# Side-chain swaps in a minibinder against a bifunctional nuclease family protein

Target, from Armatimonadota (possibly a single domain): MDRERDEFEPDDEREEEGSQLPEDLETPPPFFPTDIGREGFAGTPVAVRVEGVYSTEEAGTIHRFVQLEDDSGRVLPISIGPYEAMAIHIALENSSVSRPLTHDLMKTLLDRVDVELDRVVIDDLWNSTYYAKLYIRKGAEEIEVDCRPSDAIALALRTGSGIFVLDSILESYNEGE

Starting binder, 63 residues: QLYRLEIVELEFISPEEARAYLEETYFEDEDGNERPASDFDAEYVDDGGQFFILFLIPLRRRR

Predicted starting complex, target first:
């Protein structure tokens, strides 16, 4: 009963690997709508398709990723969790589920509040993490929403919206052998 | 080792019923042979009372 000591702490810092992210200093502002260009990544959004969802095993650890591919054969693997892998795979296979998954609910919410998902764009890489934006149309208004790429992809597959990656991101990954 | 996923939802099935059901479910292995789902490693996911089995199907590393 006193076993709950700290070591257990949750260490939970599993964040441990995530939690030692850079300090707030000069990290991407949390959810700030920045209109300052991203000096590291700019350029034309390039359409991609979801080639598939895969896992690898390395040192006893399972790593899951979604593979994106553009028309010229450039690829971008994005690490994802098991629930996101399930959501993307189910959408790719057009499989039925007995109750709505999270991304099914998101689509329903968009439909019920009369907005459209115009497209999703993976437009930044910071501290080994990819970032995406949802571009949502409400009437004549366009709304940008920051989003994890996994959620953006899962939602876009359900809505039938285009998935894009900035050319510079695709170039960087495919040249960075 | 690279794997593709196959996913099966199970609805309120006892462990015995789930196993029997999955013995009737087949996936194509890395050599193109149909094998029962029970031959593959799997992860079980309980997502809010919906239960899923995520099978890891080995692939030859290519393409």
């Amino acid at each position: 009963m006193d076993r709950e000591r700290d070591e257990f702490e949750p260490d939970d810092e599993r964040e441990e690997e995530g939690s030692q992210l850079p300090e707030d200093l000069e990290t991407p502002p949390p959810f700030f709508p920045t209109d300052i260009g991203r000096e590291g990544f700019a350029g034309t959004p390039v359409a991609v398709r979801v080639e598939g969802v895969y896992s690898t095993e390395e040192a006893g650890t399972i790593h899951r990723f979604v593979q994106l591919e553009d028309d010229s054969g450039r690829v971008l693997p994005i690490s994802i969790g098991p629930y996101e892998a399930m959501a993307i795979h189910i959408a790719l296979e057009n499989s039925s589920v007995s109750r709505p998954l999270t991304h099914d609910l998101m689509k329903t919410l968009l439909d019920r509040v009369d907005v459209e998902l115009d497209r999703v764009v993976i437009d930044d890489l910071w501290n080994s993490t990819y970032y995406a934006k949802l571009y949502i149309r409400k009437g004549a208004e366009e709304i940008e929403v920051d989003c994890r790429p996994s959620d953006a992809i899962a939602l876009a597959l359900r809505t039938g919206s285009g998935i894009f990656v900035l050319d510079s991101i695709l170039e960087s990954y495919n040249e960075g052998e | 080792q690279l794997y593709r996923l196959e996913i099966v939802e199970l609805e309120f099935i006892s462990p015995e019923e789930a196993r029997a059901y999955l013995e009737e479910t087949y996936f194509e292995d890395e050599d193109g042979n149909e094998r029962p789902a029970s031959d593959f490693d799997a992860e079980y996911v309980d997502d809010g009372g919906q239960f899923f089995i995520l099978f890891l199907i080995p692939l030859r590393r290519r393409r």

The target site spans strand residues including V53, Y54, S55 and R64, a helical surface from P82 to I90, and the S96–L101 loop. All structures and binding effects here are inferred by computation rather than observed. Each trial makes two swaps in the baseline, the best binder so far, so neither swap can be judged alone.

## Trial 1: R4I + L5Q

What follows when these strand 1 neighbors trade polar and nonpolar character?

Result: The design underperforms in silico. Binder R4 and L5 only graze the target, near V53, and the variant has no reliable pose to explain the decline.

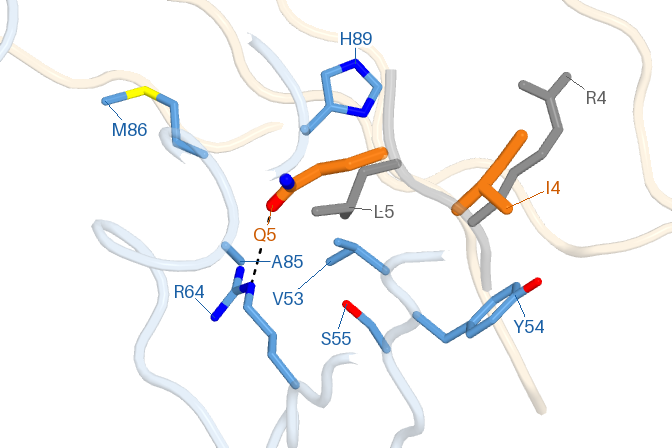
R4I + L5Q near target V53, Y54 and H89, with old side chains gray, new ones orange and target residues blue. These views use one predicted model apiece and draw its polar contacts as dashes; some don't hold up in repeat predictions, and the text doesn't count them.

## Trial 2: E6Q + E9I

How does strand 1 fare without two glutamates?

Result: A weaker binder is expected, with an uncertain pose. Binder E6 hardly meets the target, but E9 hydrogen-bonds to target S98, which isoleucine's side chain cannot do.

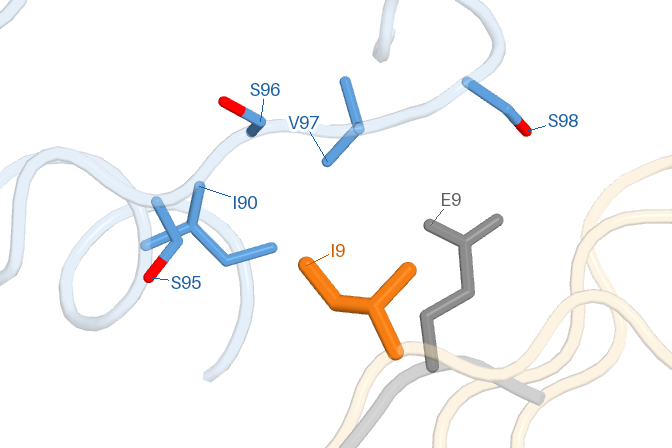
E9I beside target S96, V97 and S98.

## Trial 3: V45W + Q50L

What do tryptophan in strand 4 and leucine in strand 5 do?

Result: The pair is predicted to be damaging, and no dependable pose emerges. Leucine cannot reproduce binder Q50's hydrogen bonds to target S98 and R99. Tryptophan may also be too bulky where V45 rests against target Y83.

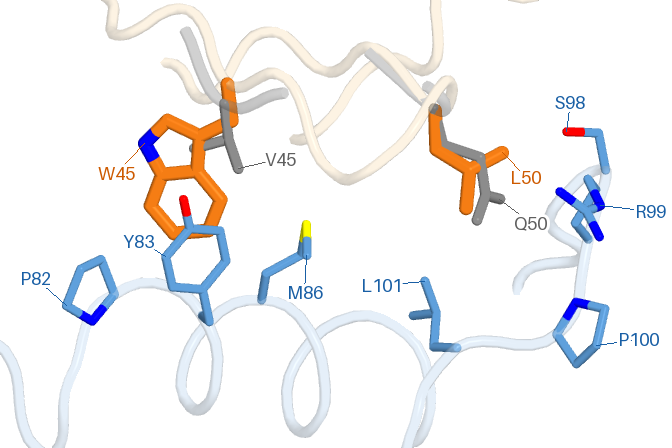
V45W + Q50L near target Y83, S98 and R99.

## Trial 4: L2M + E9F

How do methionine at 2 and phenylalanine at 9 compare?

Result: They underperform in silico, leaving the pose unresolved. Methionine replaces a leucine lying against target F65, while phenylalanine removes the carboxylate that bonds to target S98.

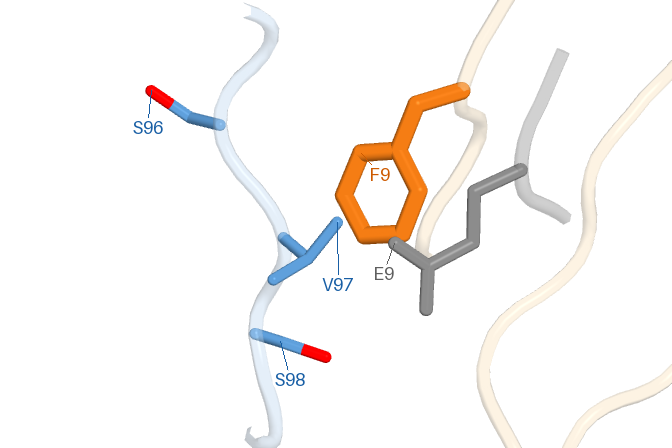
E9F beside target S96, V97 and S98.

## Trial 5: E11T + V45L

What about a shorter loop residue and a longer one in strand 4?

Result: This design outperforms the baseline in silico and replaces it. Binder T11 largely gives up E11's contact with target S98, but L45 reaches beyond target Y83 to P82 and M86. Binder D47 and L54 also gain M86, so fuller coverage of the helix may explain the improvement.

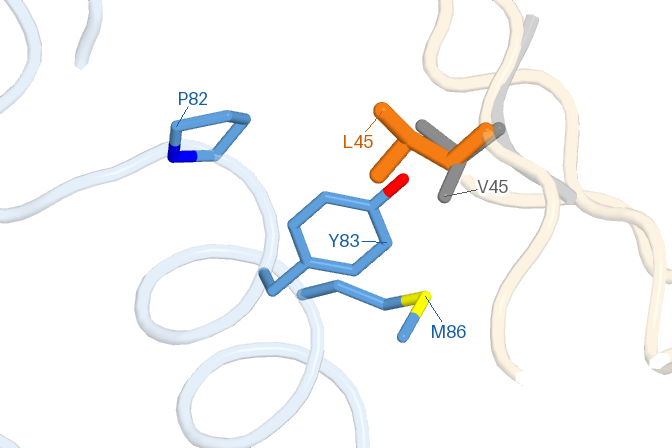
V45L beside target P82, Y83 and M86.

## Trial 6: I7V + L56N

What happens if strand 1 loses a carbon and strand 5 gains an amide?

Result: The swaps are predicted to be advantageous and are carried forward. Binder V7 keeps target M86 and H89 and adds I90. N56 hydrogen-bonds to target R64, plausibly suiting this polar patch better than a leucine that scarcely made contact. Binder L5 gains target A85, though L45 loses M86.

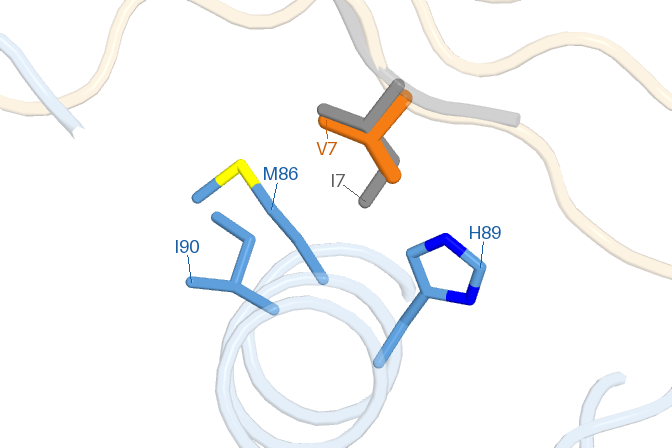
I7V near target M86, H89 and I90, with the old binder laid onto the new pose.

## Trial 7: L5N + L54M

Can asparagine and methionine stand in for two strand leucines?

Result: A much weaker binder is expected. Binder L5 nestles against target V53, A85 and H89, whereas polar N5 only skims the surface. M54 keeps target M86 but trades P82 for R64 and A85. Lost nonpolar packing is a likely cost.

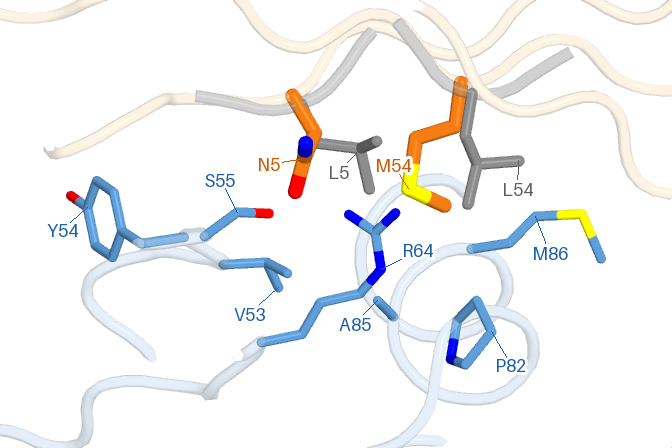
L5N + L54M near target V53, P82, A85 and M86.

## Trial 8: L2A + L54K

How does the binder respond to alanine at 2 and lysine at 54?

Result: It underperforms sharply in silico, without a trustworthy pose. Alanine shortens the side chain touching target F65. Lysine brings a charge where leucine covered nonpolar target P82 and M86, probably a poor match.

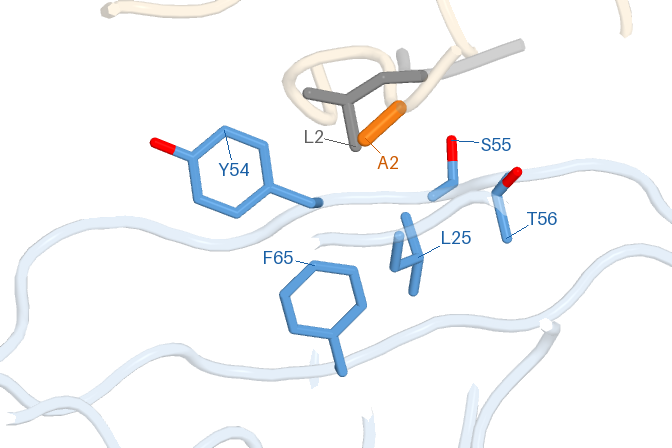
L2A near target Y54 and F65.

## Trial 9: L2Q + Y3F

What comes of adding an amide and removing a hydroxyl near the N-terminus?

Result: Both together are predicted to be tolerated, and the baseline stays. Binder Q2 moves from target F65 to T56. F3 loses the hydrogen bond to target E57 but retains the backbone pairing with S55, which may matter more.

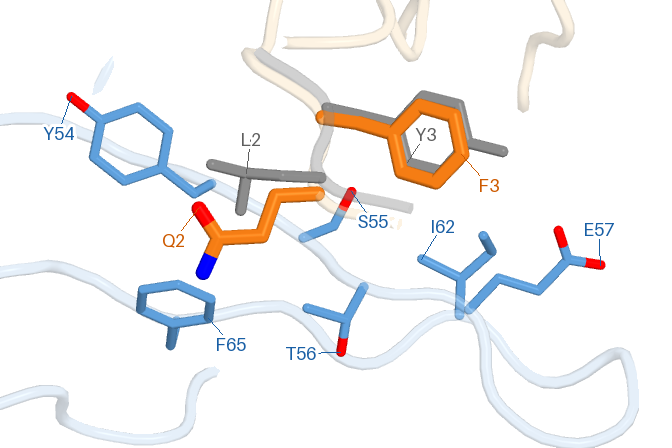
L2Q + Y3F near target S55, T56, E57 and F65.

## Trial 10: Q1F + L5V

What do a terminal phenylalanine and a valine at 5 bring?

Result: The variant is expected to be a weaker binder. Binder F1 and V5 gain backbone hydrogen bonds, with target E57 and V53 respectively. However, V5 no longer lies against target A85 or H89, and binder N56 loses target R64. These losses may outweigh the added pairing.

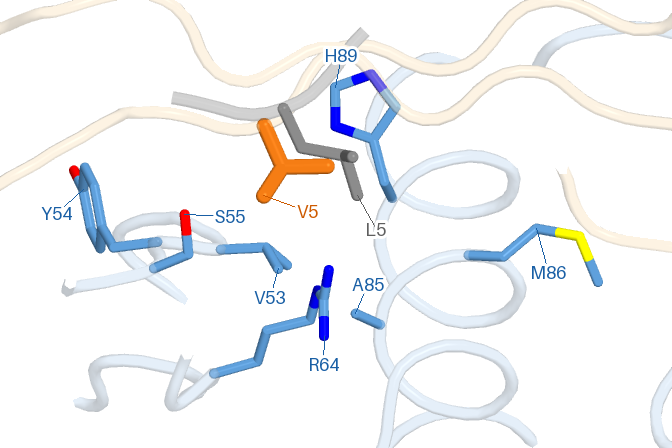
L5V near target V53, A85 and H89.

## Trial 11: L5K + E9A

How does a more positive strand 1 fare?

Result: The change is predicted to be severely damaging. The pose shifts, and binder K5, despite new hydrogen bonds, sits near target R64, where like charges probably repel. A9 loses the bonds to target S98, although binder Q50 picks up that residue. Binder N56 loses target R64.

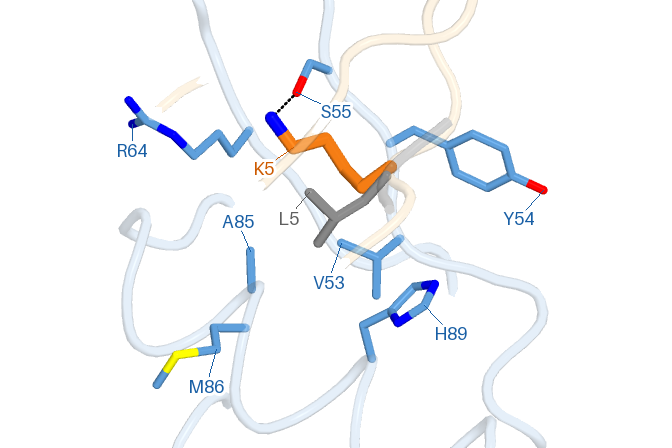
L5K near target V53, S55 and R64.

## Trial 12: E9G + F51M

What is the effect of glycine in strand 1 and methionine in strand 5?

Result: The design underperforms in silico. Binder position 51 has no lasting target contact either way, while G9 loses target S98, again taken up by binder Q50. Binder D47 and N56 also lose contacts. Every E9 replacement has accompanied a decline, suggesting that its hydrogen bonds matter.

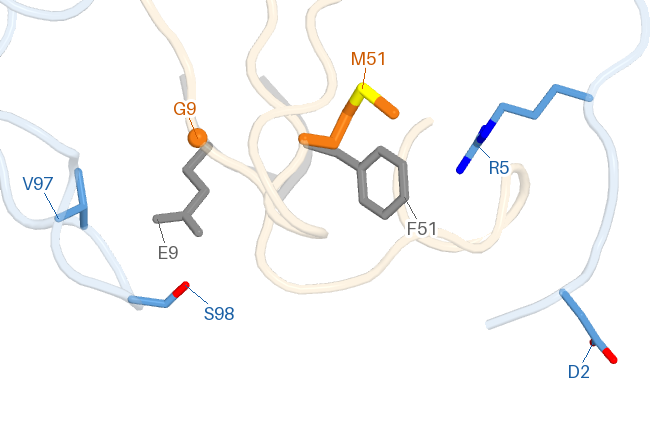
E9G + F51M with target V97 and S98.

## Trial 13: L5A + N56L

What if alanine enters at 5 and leucine returns at 56?

Result: Binding is expected to be weaker. Binder A5 retains target V53 and H89 but misses A85. L56 rests on target I62 instead of bonding to R64. As with the other replacements since trial 6, position 5 loses A85, hinting that leucine's size and shape fit best.

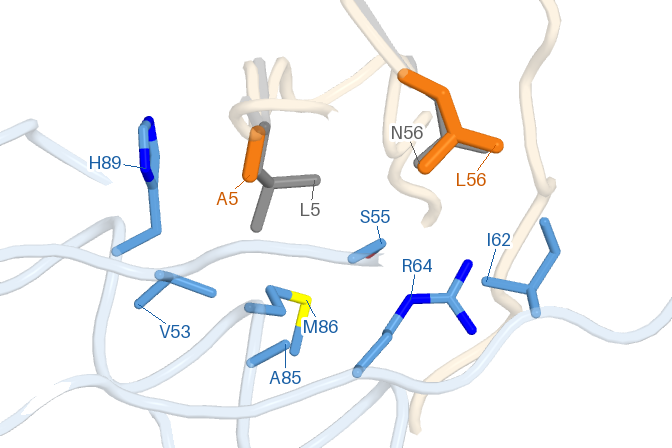
L5A + N56L near target V53, I62, R64 and A85.

## Trial 14: V7I + F52R

How does isoleucine at 7 combine with arginine at 52?

Result: The combination underperforms by a wide margin in silico. Binder I7 loses target I90. R52 keeps target M86 but abandons V97 and L101, and binder L5 loses packing too. The starting design already had I7, so a charge in this greasy patch is the likelier cause.

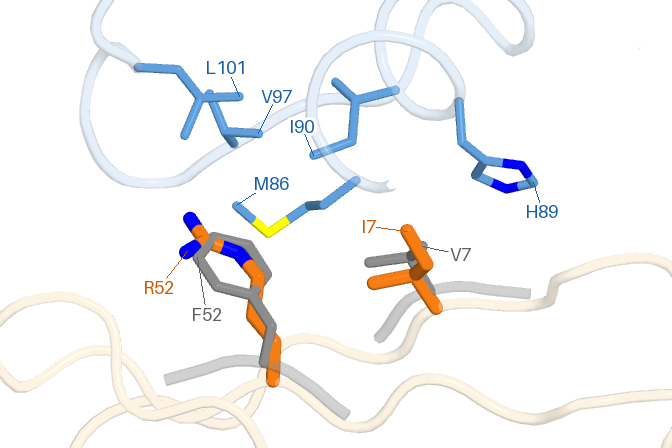
V7I + F52R near target M86, I90, V97 and L101.

## Trial 15: F12G + L59V

What happens when two loop side chains shrink?

Result: A stronger binder is expected, and it becomes the baseline. Binder position 12 makes no steady contact before or after, and V59 gives up target Y54. Binder Q50 gains a hydrogen bond to target S98, but the contacts do not clearly explain the improvement.

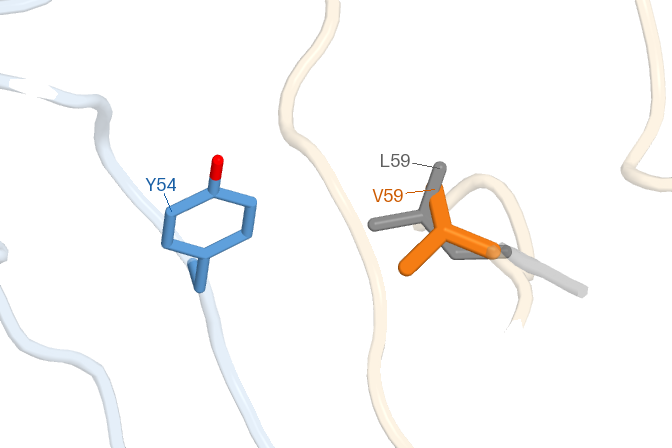
L59V beside target Y54.

## Trial 16: L2V + E43V

How do valines fare near the N-terminus and in strand 4?

Result: They are predicted to be damaging. Binder V2 keeps target Y54 but loses F65. V43 cannot form E43's salt bridge with target R64, and binder N56's bond to it also disappears, plausibly leaving that charge poorly satisfied.

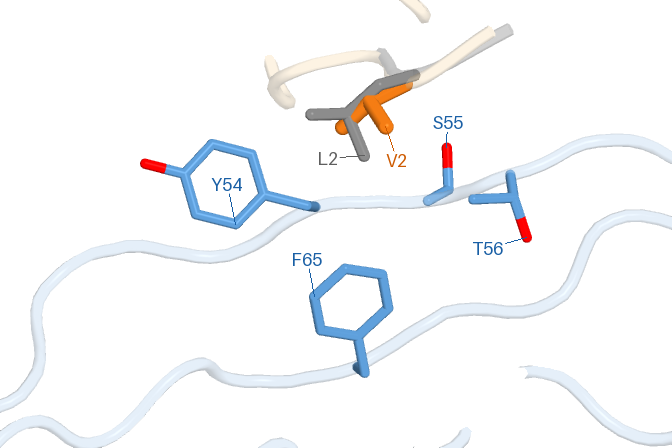
L2V near target Y54 and F65.

## Trial 17: V8I + R35V

What do these swaps in strands 1 and 3 change?

Result: The design performs about equally in silico, so the baseline stands. Neither binder position steadily touches the target before or after, consistent with a neutral outcome.

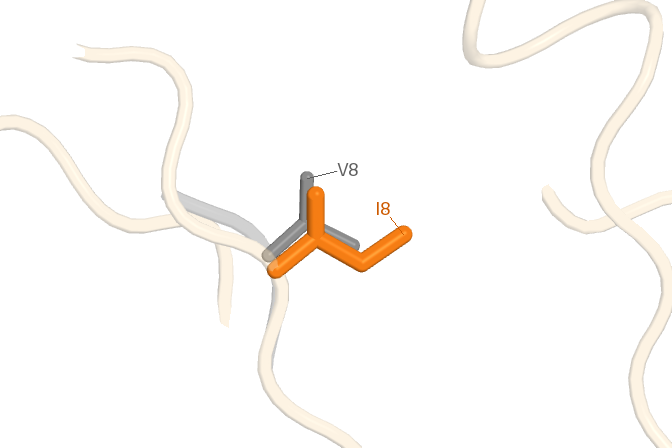
V8I, with no target residue close enough to be drawn.

## What this target wants from a binder

The best design, from trial 15, carries I7V + E11T + F12G + V45L + L56N + L59V. It far outperforms the start in silico, with a confidently predicted interface.

Final binder: QLYRLEVVELTGISPEEARAYLEETYFEDEDGNERPASDFDAEYLDDGGQFFILFNIPVRRRR

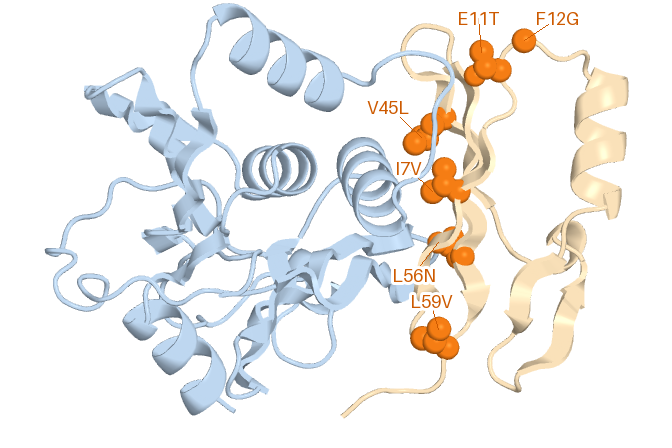
The whole final complex, target pale blue and binder pale orange, with side chains that differ from the start as orange spheres.

The predictions favor a nonpolar center: binder L5 against target V53, A85 and H89; V7 against M86 and H89; L45 against P82 and Y83; F52 against M86, V97 and L101; and L54 against P82 and M86.

Around it, they favor polar partners. Binder E9 and Q50 hydrogen-bond to the target's S98 loop, E43 and N56 engage target R64, and the backbone at binder position 3 pairs with target S55.

Within the limits of paired swaps, the predictions argue against positive charge at binder positions 5, 52 and 54, smaller or polar residues at 5, tryptophan at 45, and removing the polar groups at 9, 43, 50 and 56.